The target is a WbqC-like family protein from Acuticoccus, and the sequence used here may represent one domain of it.

Target sequence: MRVAVMQPYFYPYMGYFRLIAAVDLFILFDCVQFPRRGRVHRTEVPDHAGGRRWLTLPLAHQPRETRIDGLAFADGAGATFAERLAGVPCLAGEGPPAVAEALRSPLDRPIDYVERNMRAVAGTLGIATPMVRSSGFAVPEDVRQADRIAAIARQVGATHYLNAPGGRGLYSAGFFAGHGLTLEFLAPYDGPNVMMLQSLWREPPDRLAADAAAVTVEPA

The binder is a 90-residue helical minibinder with this starting sequence: MDVFEMAAAVVRDPSRERIRKLIRGLRRLSHRERQRLIYESFSGGGSEREQDARIVAAFVLTALDLGDQISERRIEARVRRLIRRYRRAR

Co-folded model of the target and the binder:
Amino acid sequence: MRVAVMQPYFYPYMGYFRLIAAVDLFILFDCVQFPRRGRVHRTEVPDHAGGRRWLTLPLAHQPRETRIDGLAFADGAGATFAERLAGVPCLAGEGPPAVAEALRSPLDRPIDYVERNMRAVAGTLGIATPMVRSSGFAVPEDVRQADRIAAIARQVGATHYLNAPGGRGLYSAGFFAGHGLTLEFLAPYDGPNVMMLQSLWREPPDRLAADAAAVTVEPA
Amino acid sequence: MDVFEMAAAVVRDPSRERIRKLIRGLRRLSHRERQRLIYESFSGGGSEREQDARIVAAFVLTALDLGDQISERRIEARVRRLIRRYRRAR
Repeated sequence: MRVAVMQPYFYPYMGYFRLIAAVDLFILFDCVQFPRRGRVHRTEVPDHAGGRRWLTLPLAHQPRETRIDGLAFADGAGATFAERLAGVPCLAGEGPPAVAEALRSPLDRPIDYVERNMRAVAGTLGIATPMVRSSGFAVPEDVRQADRIAAIARQVGATHYLNAPGGRGLYSAGFFAGHGLTLEFLAPYDGPNVMMLQSLWREPPDRLAADAAAVTVEPA
Repeated sequence: MDVFEMAAAVVRDPSRERIRKLIRGLRRLSHRERQRLIYESFSGGGSEREQDARIVAAFVLTALDLGDQISERRIEARVRRLIRRYRRAR
């Protein structure tokens, strides 16, 4: 059984969805500190001048150590985010029905909203990989970083751990072998579907599904 | 027969009839039962066959949540591919 453990991202690039497609179980790493400069809560969209800008979820002010599963939306977030969405030119038109519904759904809890949107995109791409949250497993608080990933993977009975290509400098095959896990990496994403909301609104769903399915797994 | 027993039957022989029976059983689950099934499927423990059955059940449930975006025929094909991979790994 192959698994990936990755922080939930708000509309990540196609390579993220290739990672979901490549595994038997995708584990949303929501039991860790929220990285304020990360992609849990924001995605790149086209600006009006041919560049890129951030589309950011309006989060409440919370302590630095707040976990991803403990995030909250700011007061009035619904109206604030609706205004931000209206300012995104590439979202003109209907878009894929499941994604449009998820994107405009109530801003309840950030983890619930982000997961709901990730599932809507995965479904539109024809990906039926089961997703679970790491916060649903009993892992001691003092187990951190790579040890925490290995503990989660062992608890679900994994034999292979698949990581995104950016992690090649962070993880040791020897470390994972010590836990009975074969470390693997997804090949770098080489396609055009980087600003995922733009791609979803502009590209035929079957073309996007084919791009998501073009998975290459490399040894560590 | 519970859904894990239906999934175990599918793991032994992924016939159309067994897969469709599992699909019907999973569609009858309440929201609470679906949440419990997903986490129980990946809590570890049990024999290799029991783990395979739980993973198959979780996969089919996830595919059913896609609704019209994935057909039952496509679910059947993916279930058979999943089981073939598990048999090679055993």

The site centres on a stretch of the target that runs from a helix (R119 to T124) through a loop (G126 to P130) into a strand (M131 to R133). Around it lie M1, D24, L25, A98, G136, F137, Q155 and V156. All structures are computed, and every gain, loss or lack of change in binding is a prediction, not a measurement.

Each mutant is built on and compared with the reference, the highest-ranked design up to that point. Mutations always refer to the binder. The first reference is the starting design, which cannot be placed on the target reliably.

## Mutant 1: A63V

A63V is predicted to impair binding. It puts a larger, β-branched side chain in binder helix 4, but neither design has a dependable binding mode, so the loss cannot be traced to a contact. The starting design remains the reference.

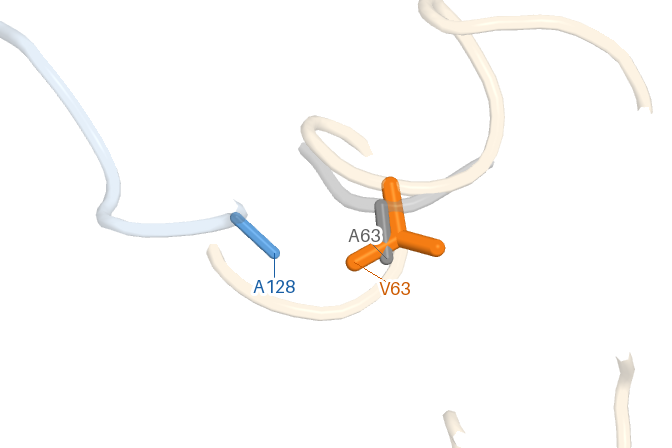
A63V is shown with target A128, with the old side chain in gray, the new one in orange and target residues in blue. Dashes in these pictures mark polar contacts in a single prediction; some don't hold up in repeat predictions, and the text doesn't count them.

## Mutant 2: Y39Q/Q69L

Y39Q/Q69L ranks lower than the reference and is discarded. It removes an aromatic ring from helix 3 and makes a polar loop residue hydrophobic. The binder's position stays uncertain, and the two effects cannot be separated.

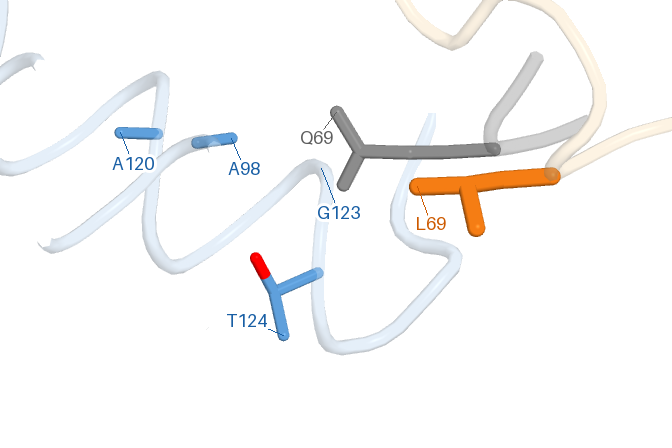
Q69L is shown with target A98, A120, G123 and T124.

## Mutant 3: L66R

L66R gives a predicted loss and is not kept. A long, positively charged side chain replaces a hydrophobic one in helix 4, without settling the binder on the target. No reliable contacts are available to explain the result.

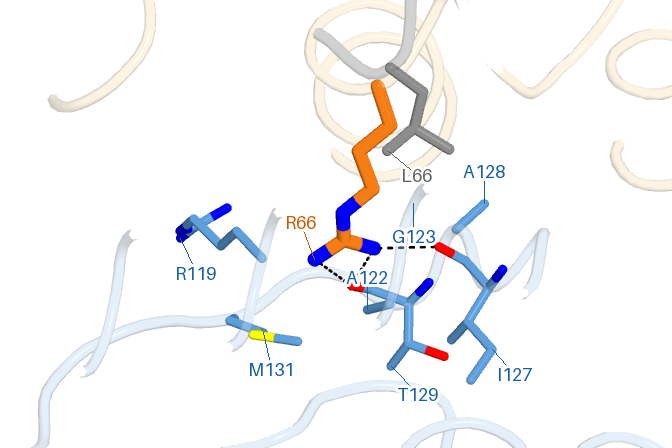
L66R is shown with target R119, A122, G123, I127 to T129 and M131.

## Mutant 4: Y39E/Y86L

Y39E/Y86L is predicted to be deleterious. Two tyrosines are replaced, one by an acid in helix 3 and the other by an aliphatic residue in helix 5. The complex is still poorly defined, and the reference stands.

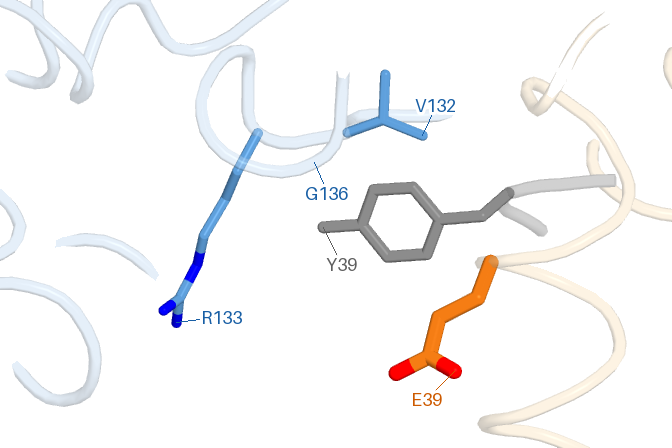
Y39E is shown with target V132, R133 and G136.

## Mutant 5: F42Y/L66F

With F42Y/L66F, the design ranks lower. The pair adds a hydroxyl to a ring in helix 3 and introduces a new ring in helix 4. No trustworthy binding mode emerges to show which is responsible, and both are dropped.

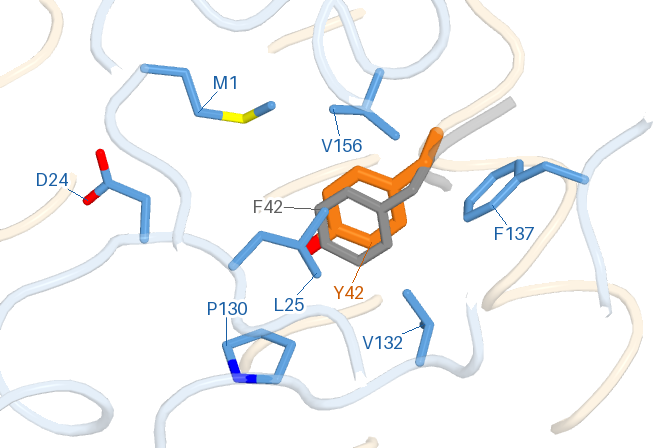
F42Y is shown with target M1, D24, L25, P130, V132, F137 and V156.

## Mutant 6: Y39L/Q69E

Y39L/Q69E is predicted to impair binding. Position 39 stays hydrophobic but loses its ring and hydroxyl, while loop position 69 gains a negative charge at almost constant size. Docking remains ambiguous, and the reference is unchanged.

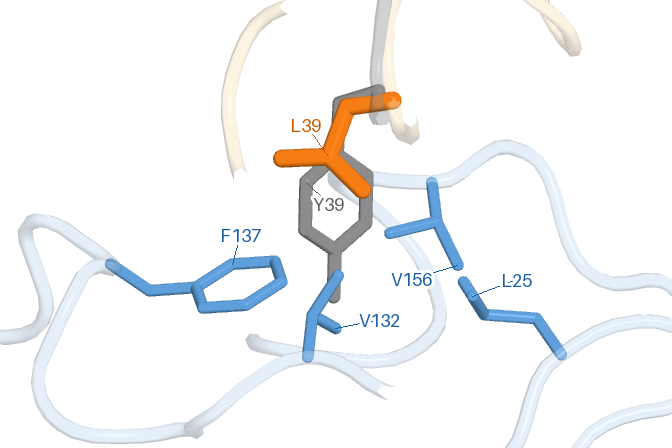
Y39L is shown with target L25, V132, F137 and V156, with the old binder laid onto the new pose.

## Mutant 7: Y39D/L66T

For Y39D/L66T, the prediction is a loss. Both mutations substitute a short polar side chain for a larger, more hydrophobic one, leaving less surface to bury. The models are too uncertain to confirm this as the cause, and the pair is set aside.

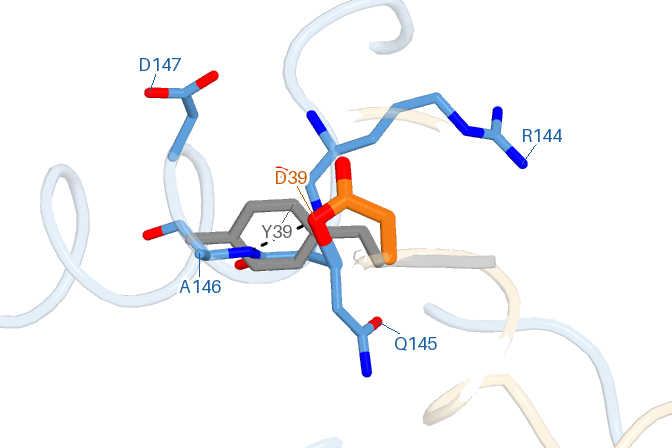
Y39D is shown with target R144 to D147, with the old binder laid onto the new pose.

## Mutant 8: A58T/F59Y

A58T/F59Y ranks below the reference. Each mutation adds a hydroxyl to helix 4, and such groups are costly to bury without a partner. The binder again lacks a credible placement, so the cause is unresolved and neither mutation is retained.

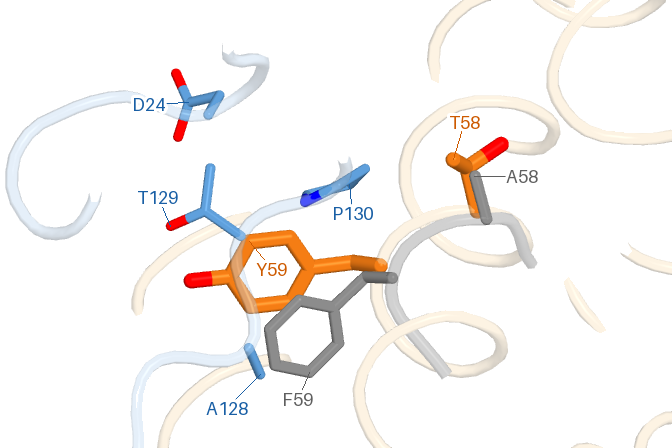
A58T and F59Y are shown with target D24 and A128 to P130.

## Mutant 9: T62A/L66Y

T62A/L66Y is predicted to improve binding and becomes the reference. The binder now adopts a well-defined position, with both mutated residues of helix 4 facing the target. A62 rests against target P130. Y66 lies across target R119, A122, G123, A128 and T129, and forms a hydrogen bond to the T129 backbone.

The small alanine and glycine residues on this part of the target plausibly leave room for a flat ring and expose backbone to its hydroxyl. Trimming position 62, one helical turn away, may let the helix approach more closely. Because the mutations arrive together, neither can be credited alone.

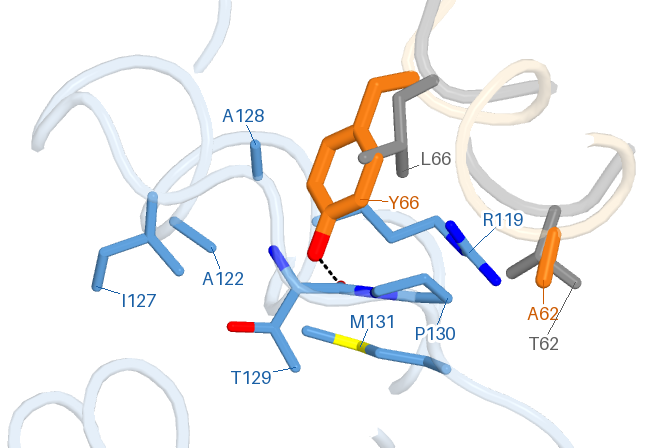
T62A and L66Y are shown with target R119, A122 and I127 to M131, with the old binder laid onto the new pose.

## Mutant 10: R78L

R78L yields a predicted gain and is carried forward. In the reference, R78 of helix 5 touches target A128 and T129 and hydrogen-bonds to T129 and the V23 backbone. L78 only grazes A128. Elsewhere, binder F59 gains contact with target M1, while binder Y39 loses contact with V132.

The contacts alone do not explain the gain. One possibility is that the arginine's hydrogen bonds do not repay the cost of confining a flexible, charged side chain.

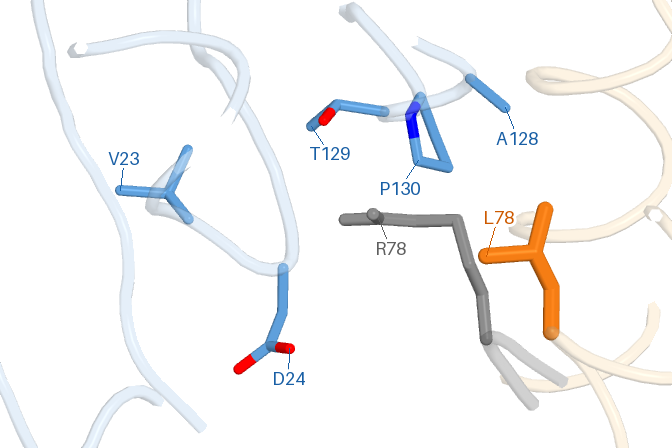
R78L is shown with target V23, D24 and A128 to P130.

## Mutant 11: Y66H

With Y66H, the modelled interface deteriorates. Histidine keeps the contacts with target R119 and G123 and touches A122, but gives up A128 and T129. Its backbone hydrogen bond goes to I127 instead of T129.

The whole binder shifts. Its F42, A58 and F59 pick up target L25, P130 and A128, respectively, but F59 leaves M1, and binder D65 loses its contact and salt bridge with R119. The shorter, more polar ring appears unable to span the helix and loop as tyrosine does. Y66 is retained.

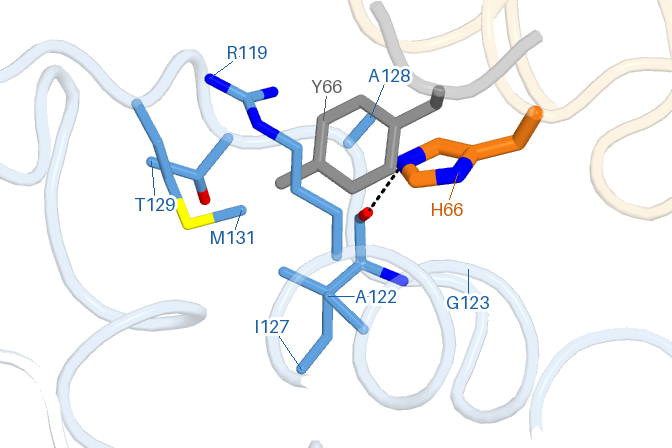
Y66H is shown with target R119, A122, G123, I127 to T129 and M131.

## Mutant 12: A62S

A62S is predicted to be deleterious, so alanine stays. A62 touches target P130, and its backbone hydrogen-bonds to R119. Serine keeps the P130 contact but exchanges that bond for one to the M131 backbone. Binder F42 moves from target F137 to L25, F59 moves from M1 to D24, and R74 reaches G126.

The new hydrogen bond may not offset the burial of a hydroxyl beside proline and the accompanying rearrangement. This is consistent with the earlier predicted gain when threonine was removed here as part of a pair.

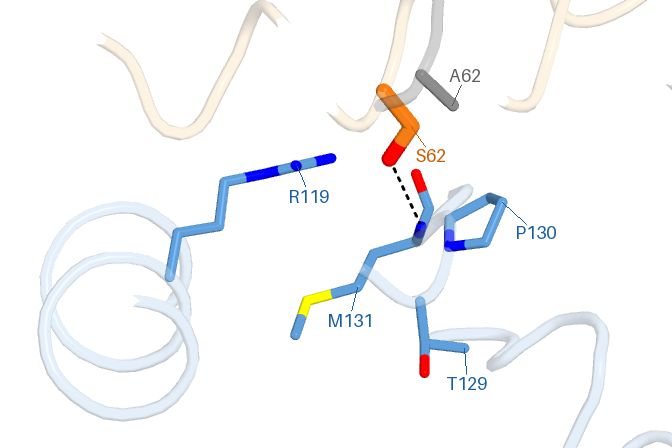
A62S is shown with target R119 and T129 to M131.

## Mutant 13: Y39T/A62W

Y39T/A62W produces a large predicted loss and is discarded. In the reference, Y39 lies against target G136 and F137 and hydrogen-bonds to the R133 backbone, while A62 engages P130 and R119. The mutant no longer has a well-defined binding mode.

Tryptophan is probably too bulky for the space at P130, and threonine too short to replace the tyrosine. Either could account for the result.

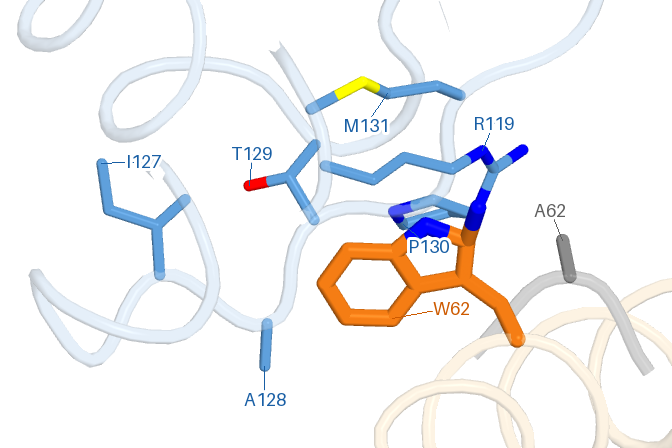
A62W is shown with target R119 and I127 to M131.

## Mutant 14: A63F

The modelled interface improves with A63F, which joins the reference. A63 makes only marginal contact with target P130, whereas F63 sits against it. Binder F42 also gains target L25, although the D65 salt bridge to R119 and the contact of binder I70 with A128 are lost.

Aromatic rings pair well with proline, and phenylalanine probably fills space that alanine leaves open. Valine ranked lower here, but it lacks a ring and was tested before the binder had a settled position.

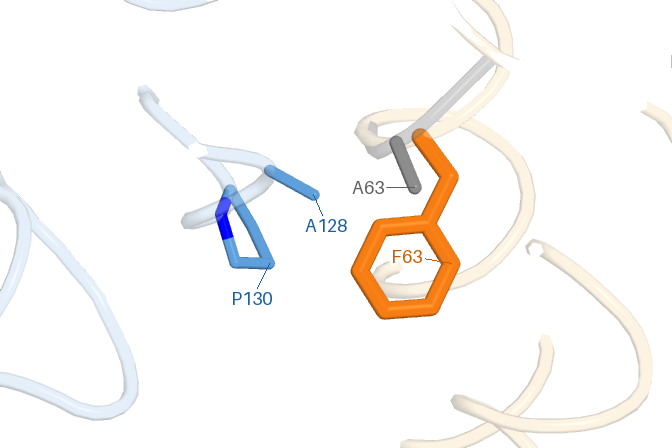
A63F is shown with target A128 and P130.

## Mutant 15: G25R/S43R

G25R/S43R ranks higher and is adopted. Neither position 25, in helix 2, nor position 43, in a loop, makes lasting contact with the target before or after mutation. Elsewhere, binder Y39 regains target V132 and F59 gains D24.

Direct contacts do not explain the result. Replacing a helical glycine may stabilize the binder, or the added charge may act at a distance, but the two mutations are not tested separately.

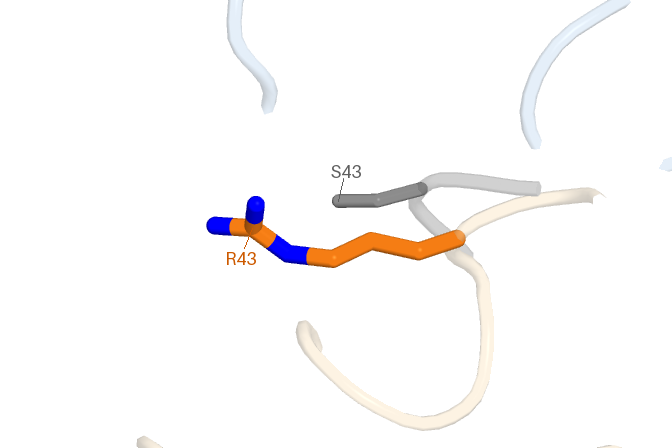
S43R is shown, with no target residue close enough to be drawn.

## The final design

The highest-ranked design is mutant 15, which carries G25R/S43R/T62A/A63F/L66Y/R78L. It ranks far above the starting design, and its interface is predicted with confidence.

Final sequence: MDVFEMAAAVVRDPSRERIRKLIRRLRRLSHRERQRLIYESFRGGGSEREQDARIVAAFVLAFLDYGDQISERRIEALVRRLIRRYRRAR

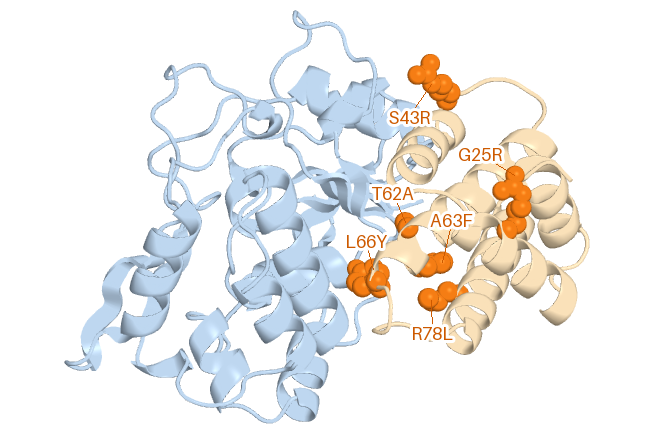
The final complex is shown with the target in pale blue, the binder in pale orange and the side chains that differ from the start as orange spheres.

## What the target wants from a binder

The predictions favor a largely aromatic binder face centred on helix 4. Position 66 is best served by tyrosine, which covers the target's helix and loop between R119 and T129 and bonds to the T129 backbone. Target P130 is surrounded by binder F59, A62 and F63, with a small nonpolar side chain preferred at 62 and an aromatic ring at 63. F59 also reaches target M1 and D24.

Helix 3 covers a neighbouring, mostly hydrophobic patch. Binder Y39 contacts target V132, G136 and F137 and bonds to the R133 backbone, while F42 meets L25, F137 and V156. Every mutant that replaces Y39, F42 or F59 ranks lower, although each also carries a second mutation.

Polar binder residues line the edge. D65 touches target R119, Q69 contacts A98 and G123 and bonds to the A120 backbone, R74 bonds to the G126 backbone, and R85 forms a salt bridge with D24. None of these is tested by a mutation of its own.

The predictions disfavor histidine at 66 and a hydroxyl, or probably a bulky side chain, at 62. They also prefer leucine to a hydrogen-bonding arginine at 78. At this site they tend to favor close nonpolar fit and a well-placed tyrosine over additional polar contacts.